The target is the Lrp/AsnC ligand binding domain-containing protein from Paracoccus.

Target sequence: MRPVFVQFHCAPGQTYAVADAIYDREVVSELYSTSGEFDLIAKVYIPEDEDIGRYLNENLFDIEGIVRTLTTMTFKAF

Starting minibinder sequence: SPRRTRVAFVLDGSNEPHVVFLDADNTVTVDGVTIRFRFDPSNPRRVTVTAAGVDVPATVLDRPEDAPAPRRSGRGARRLIRAIRAWAARRAAQ

Backbone model:
Amino acid sequence: MRPVFVQFHCAPGQTYAVADAIYDREVVSELYSTSGEFDLIAKVYIPEDEDIGRYLNENLFDIEGIVRTLTTMTFKAF
Amino acid sequence: SPRRTRVAFVLDGSNEPHVVFLDADNTVTVDGVTIRFRFDPSNPRRVTVTAAGVDVPATVLDRPEDAPAPRRSGRGARRLIRAIRAWAARRAAQ
């Protein structure tokens, strides 16, 4: 099973609150703060029979303080 | 060394990933039900997940060593209890 990576841009001053809310959803395996254009990156395993967009919208994207996201799918682990 | 507090895994025969936060004794309790994780010391990709007298073999996807000890809603643990019961029901039907 290969993960999906989701980057989050958070409203000013909201990054730690958003990170806490993400963890509380109990669907991410790893979560890091990042430099650059985004504030957080999450590693998420998604059920193979689920629509990825629906899964993320229902589990993560309704969290207050998220401004925008970028989802990166993976194909091969090296 | 910080204790491991989060595990991502898949029950054998399932494609549904789970994430739970573990207490120091490799358990999580939600709604009066205790789920125990027994990791294979010789194979870090294998774990036995036990709840309500049902032992379910599983494959570890991730077990981060430095994960913080966040708040725990129990959402993942409740989903896992349902999955263990479904696993047991499928096995009883075979």

All structures and binding outcomes described here came from computation, and none was measured.

The first round applied Arg6→Met + Arg72→Ala to the binder. Arg6, in the first strand, lay against target Tyr23 and Ser29 and hydrogen-bonded to the latter's backbone, while loop residue Arg72 only grazed target Asp24. The result was a large predicted loss, so the starting design remained the parent sequence. No reliable binding arrangement emerged. Methionine cannot donate arginine's hydrogen bond, which may have mattered, but the edits were not tested separately.

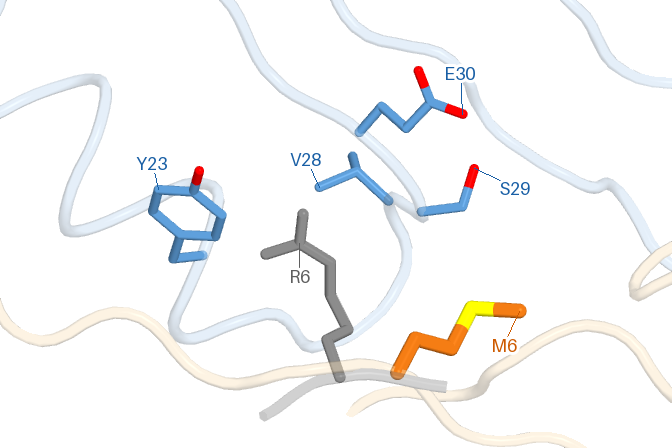
Arg6→Met near target Tyr23 and Ser29, with the old side chain gray, the new one orange and target residues blue. Dashes in these pictures mark polar contacts in a single prediction; the text counts only contacts that most of the models share.

Leu61→Val altered a residue in the binder's sixth strand that rested against target Met1 and Tyr45. Predicted affinity was lower. Valine still met Tyr45 but lost Met1, probably because it is shorter.

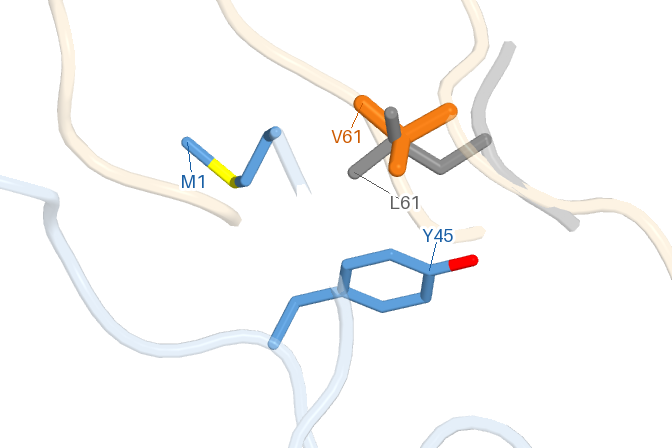
Leu61→Val beside target Met1 and Tyr45.

Arg6→Lys + Phe21→Leu replaced the arginine bonded to target Ser29 and a second-strand ring that contacted target Tyr23 and Glu26. The pair was predicted to be strongly deleterious, and the binder could not be placed with confidence. Keeping the positive charge and the hydrophobic character was not enough, suggesting that shape mattered at one or both sites.

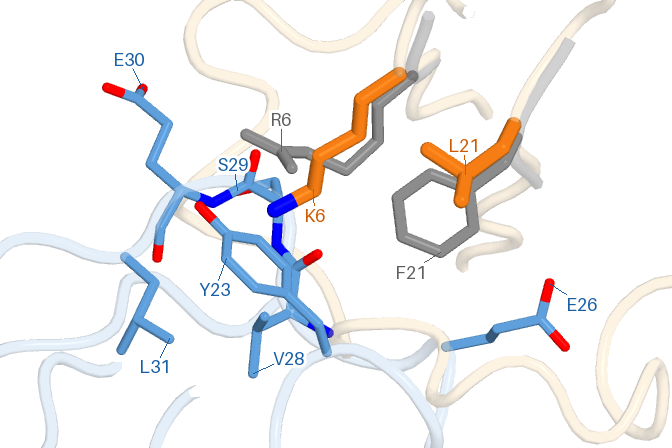
Arg6→Lys + Phe21→Leu, overlaid on the earlier pose, near target Tyr23, Glu26 and Ser29.

Pro17→Phe + Arg71→Ile changed two binder loop residues. Pro17 nestled among target Met1, Tyr45, Ile46 and Pro47, while Arg71 brushed target Asp20 and Asp24. A large predicted loss followed, with no dependable model of the complex. Phenylalanine may have crowded the proline's niche, though removing a positive charge near the aspartates could also have contributed.

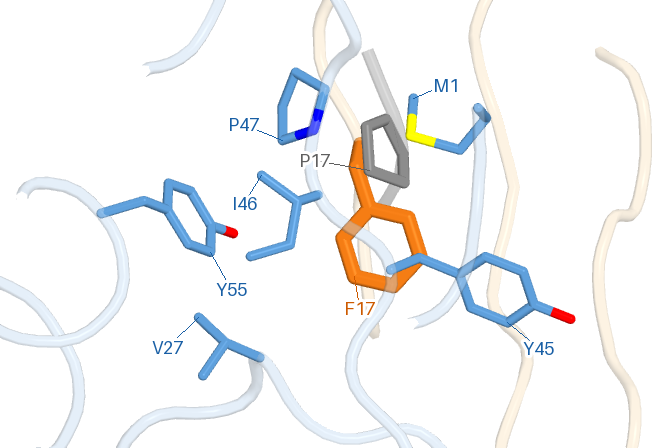
Pro17→Phe among target Met1, Tyr45, Ile46 and Pro47.

In Val10→Glu + Gly74→Leu, the first-strand valine had no persistent target contact, whereas the loop glycine's backbone hydrogen-bonded to target Glu26. The combination was predicted to be deleterious. Glu10 just reached target Met1, and Leu74 kept only a faint contact with Glu26. The loop may have needed glycine's flexibility to make its bond, although Glu10 could share the blame.

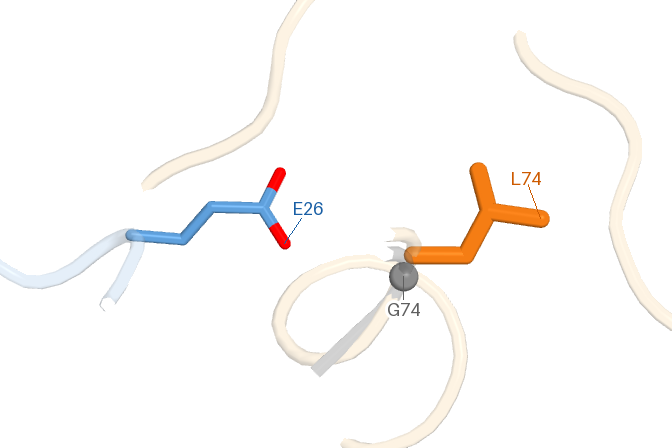
Gly74→Leu next to target Glu26.

Val19→Lys changed a residue in the binder's second strand that lay along target Glu26, Val27 and Val28. Predicted affinity was much lower, and the binder's placement became uncertain. A charged side chain was probably a poor fit for this partly nonpolar patch, despite the glutamate nearby.

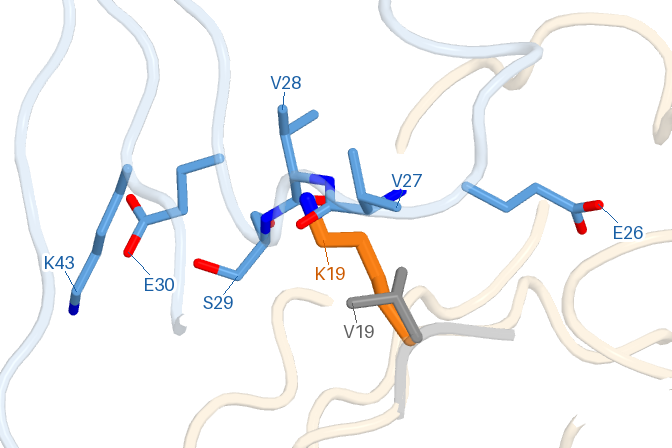
Val19→Lys, overlaid on the earlier pose, near target Glu26, Val27 and Val28.

Val10→Arg + Phe21→Tyr paired an edit at a valine lacking steady target contacts with a hydroxyl added to the ring beside target Tyr23 and Glu26. The pair gave a large predicted loss. Without a trustworthy pose, the contacts could not show which edit was responsible.

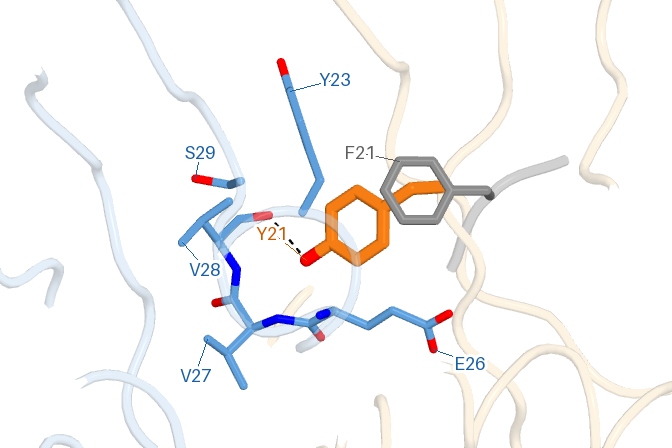
Phe21→Tyr near target Tyr23 and Glu26.

Pro17→Ile + Val19→Ile enlarged the binder residues facing, respectively, the target's Tyr45 loop and its Glu26 to Val28 stretch. This was predicted to be strongly deleterious, and no convincing complex formed. Both sites remained hydrophobic, so added bulk or the loss of proline's backbone constraint was a plausible cause.

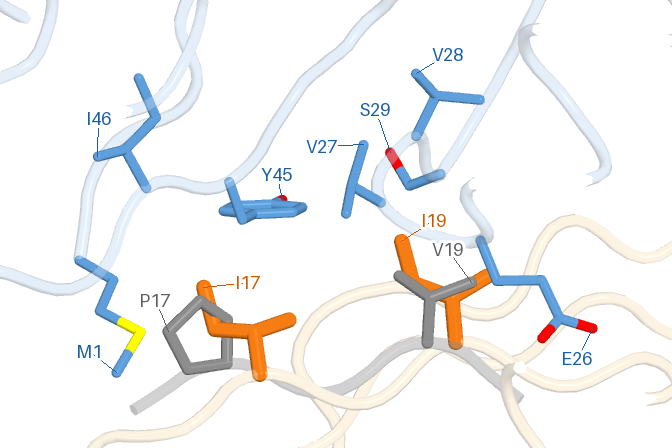
Pro17→Ile + Val19→Ile near target Met1, Val27, Val28 and Tyr45.

Asp62→Ala removed a sixth-strand carboxylate that hydrogen-bonded to target Ser29 and Tyr45 and formed a salt bridge with target Lys43, while sitting near the like charge of target Glu30. Predicted affinity fell. Alanine made only glancing contacts with Ser29, Glu30 and Tyr45. The polar bonds had apparently outweighed any repulsion.

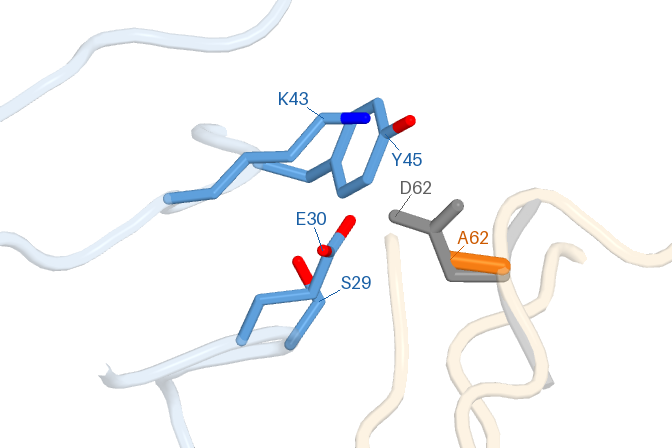
Asp62→Ala among target Ser29, Glu30, Lys43 and Tyr45.

Arg71→Lys exchanged positive side chains at a binder loop position in light contact with target Asp20 and Asp24. The edit was predicted to be neutral and was not kept. Lysine still skimmed Asp24, and either cation presumably served for so loose an interaction.

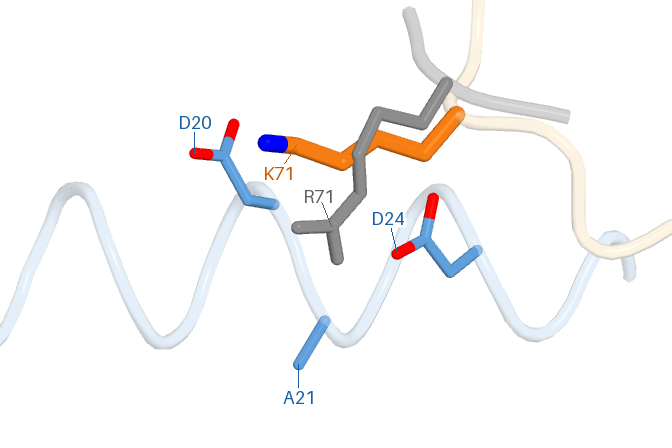
Arg71→Lys near target Asp20 and Asp24.

Pro64→His replaced a proline in the binder's sixth strand that leaned on target Glu30. It produced a large predicted gain, and the variant became the parent sequence. Histidine kept that contact while the following loop shifted its interactions. Binder Pro68 gained a backbone hydrogen bond to target Tyr23, binder Arg71 formed a salt bridge with target Asp20, and binder Ser73 lost its side-chain bonds to target Asp24 and Glu26. Removing proline may have let the strand and loop settle better, with histidine also offering Glu30 a polar partner.

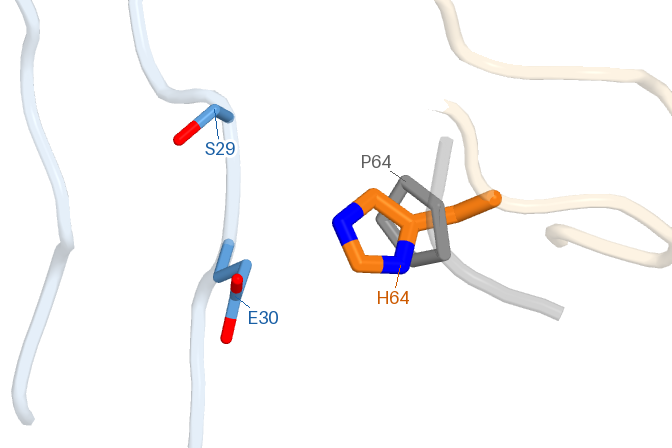
Pro64→His beside target Ser29 and Glu30.

Ala8→Thr + Ala52→Leu changed a first-strand residue touching target Tyr45 and a loop residue with no steady target contact. The pair was predicted to be beneficial, and both edits joined His64 in the parent sequence. Thr8 retained Tyr45 and added a hydrogen bond to target Ser29, Leu52 stayed off the interface, and binder Arg75 lost its bond to target Asn59. The new hydroxyl offered the likelier explanation, but neither edit was tried alone.

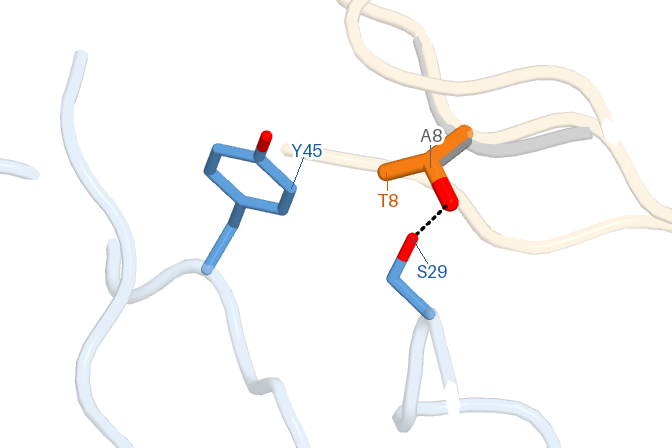
Ala8→Thr near target Ser29 and Tyr45.

Ala67→Ile enlarged a sixth-strand residue that grazed target Tyr23. Predicted affinity was essentially unchanged, and alanine stayed. Isoleucine came no more firmly into contact. Binder Arg79 gained a bond to the backbone of target Glu26 while binder Pro68 lost its packing against Tyr23, changes that may have offset each other.

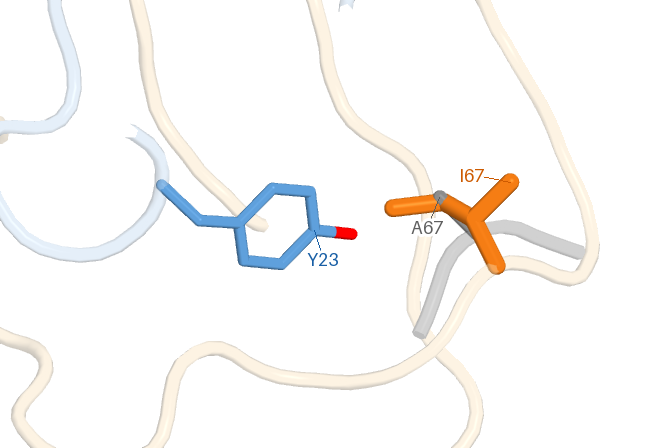
Ala67→Ile beside target Tyr23.

Leu61→Trp revisited a binder position that, in the current parent sequence, contacted only target Tyr45. The outcome was a predicted loss. Tryptophan also reached target Met1, and binder Arg75 regained its bond to target Asn59, so the contacts did not explain the decline. Since valine had also fared worse, leucine's intermediate size may have fitted best.

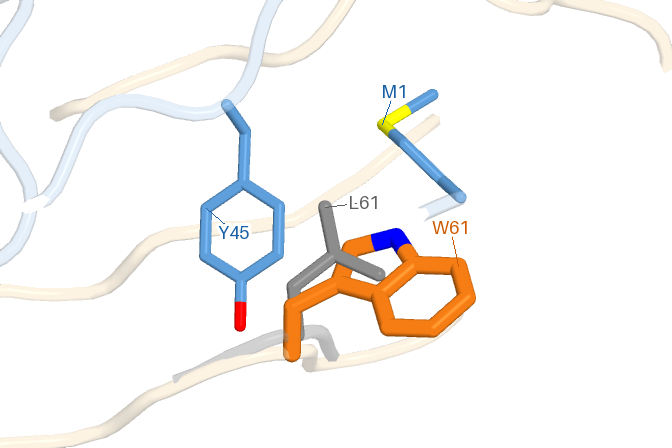
Leu61→Trp beside target Met1 and Tyr45.

Arg72→Leu + Gly76→Ala altered a binder loop residue and one near the start of the helix, whose backbones hydrogen-bonded to target Asp24 and Glu26, respectively. Predicted affinity dropped sharply. Both new residues pressed against Glu26, and neither backbone bond survived. Binder Pro68 also lost its bond to target Tyr23, and binder Arg71 its packing with target Asp20. One or both edits probably displaced the loop.

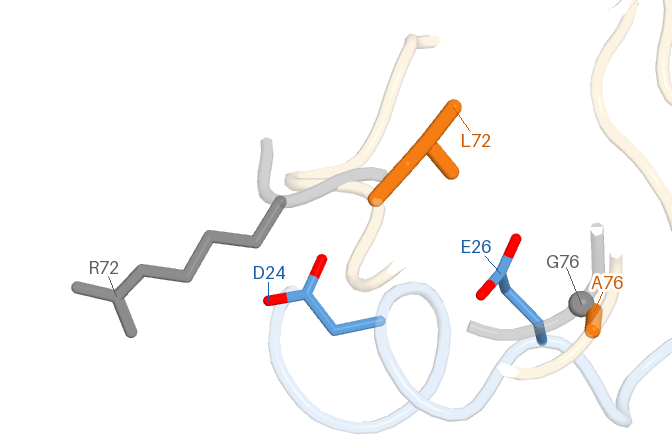
Arg72→Leu + Gly76→Ala near target Asp24 and Glu26.

Val19→Ile + Asp62→Phe changed the valine now touching target Glu26 and Val27 and the aspartate bonded to target Ser29, Lys43 and Tyr45. Together they were predicted to be strongly deleterious. Ile19 extended to target Val28, but Phe62 merely rested against target Glu30, and binder His64 lost its packing and the hydrogen bond it had acquired with that glutamate. Losing the carboxylate probably contributed, as with alanine, though Ile19 could not be cleared.

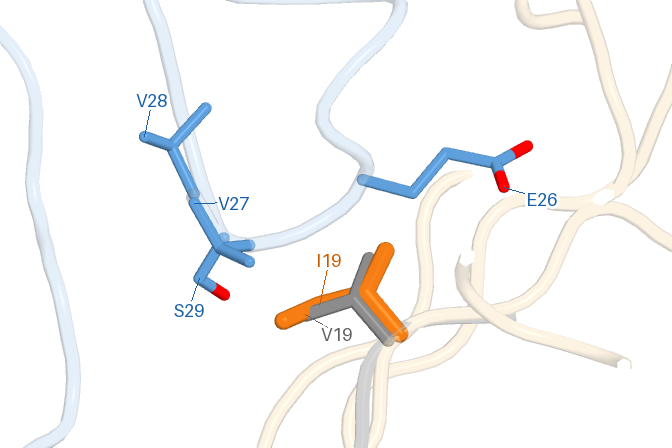
Val19→Ile along target Glu26, Val27 and Val28.

Arg79→Gln removed a charge from the binder's helix, where it brushed target Arg25, Glu26 and Val27. The edit was predicted to be neutral, leaving the parent sequence unchanged. Glutamine made no lasting contact, while binder Arg75 gained bonds to target Asn59 and the backbone of target Arg25. Position 79 appeared peripheral.

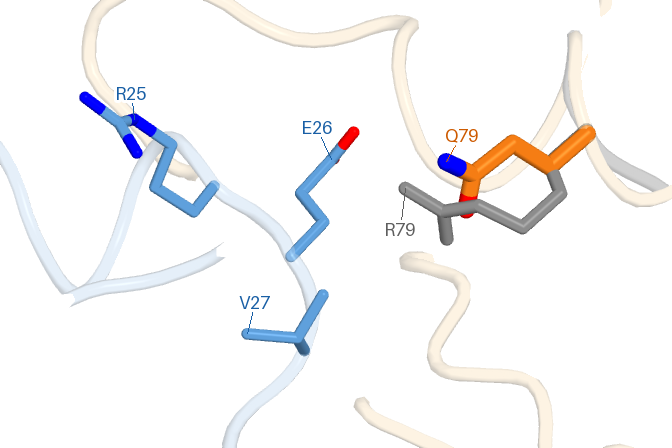
Arg79→Gln near target Arg25, Glu26 and Val27.

Phe21→Tyr, now alone, modified the binder ring lying against target Tyr23 and Glu26. A large predicted loss resulted. Tyrosine kept Glu26 but lost Tyr23, as did the hydrogen bonds from binder Arg6 and Pro68, and binder His64 lost its bond to target Glu30. The site probably had little room for a hydroxyl, which could also account for the earlier outcome with Arg10.

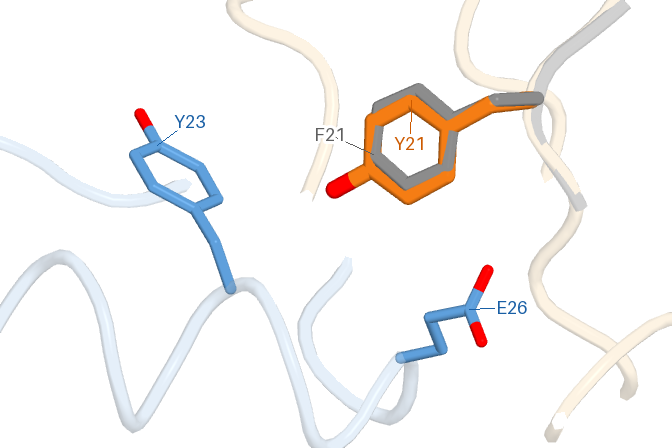
Phe21→Tyr beside target Tyr23 and Glu26.

Val19→Asp put a negative charge on the binder residue facing target Glu26 and Val27. Predicted affinity was far lower. Aspartate kept both contacts, but binder Thr8 lost its bond to target Ser29. Given the lysine result, burying either charge here was probably costly, and Glu26 may have added repulsion.

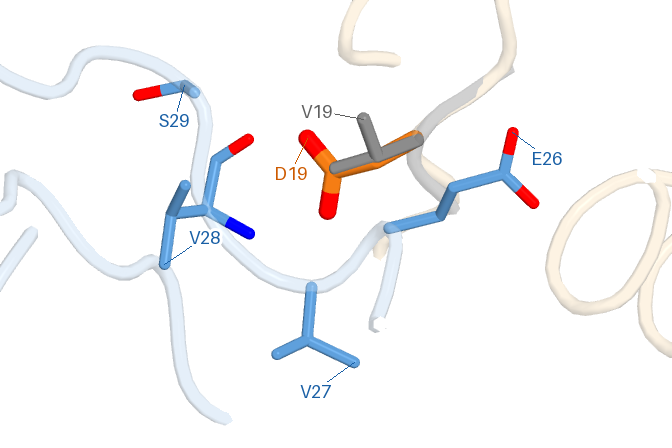
Val19→Asp along target Glu26, Val27 and Val28.

The best design carried Ala8→Thr + Ala52→Leu + Pro64→His, with a confidently modelled interface and a large predicted gain over the start.

Final sequence: SPRRTRVTFVLDGSNEPHVVFLDADNTVTVDGVTIRFRFDPSNPRRVTVTALGVDVPATVLDRHEDAPAPRRSGRGARRLIRAIRAWAARRAAQ

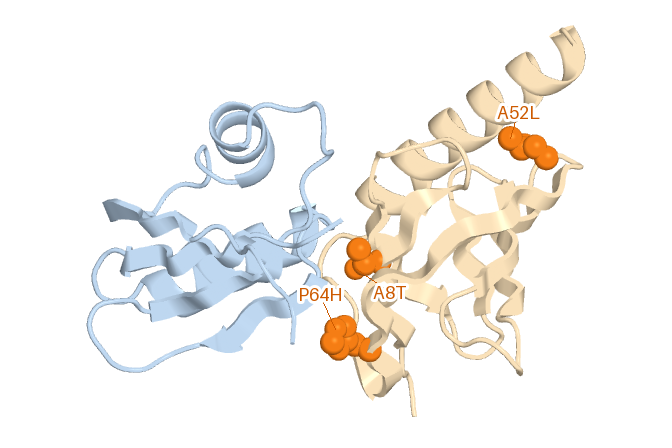
The final complex, with the target pale blue, the binder pale orange and side chains that differ from the start as orange spheres.

Against this target, the predictions favored closely fitted nonpolar binder residues: Val19 along target Glu26 and Val27, Phe21 against target Tyr23, and Leu61 against target Tyr45. Around them, they favored binder Asp62 bonded to target Ser29, Lys43 and Tyr45, and binder His64 beside target Glu30. Binder Thr8, which bonded to Ser29, was supported only together with Leu52.

Binder Arg6 at target Tyr23 and Ser29, and binder Pro17 at the target's Tyr45 loop, also seemed worth keeping, although each was edited only in pairs. The same held for binder Arg72, Gly74 and Gly76, whose backbones gripped target Asp24 and Glu26. The predictions disfavored charge at binder position 19, a hydroxyl at 21, valine or tryptophan at 61 and loss of the carboxylate at 62, while tolerating the single edits tried at 67, 71 and 79.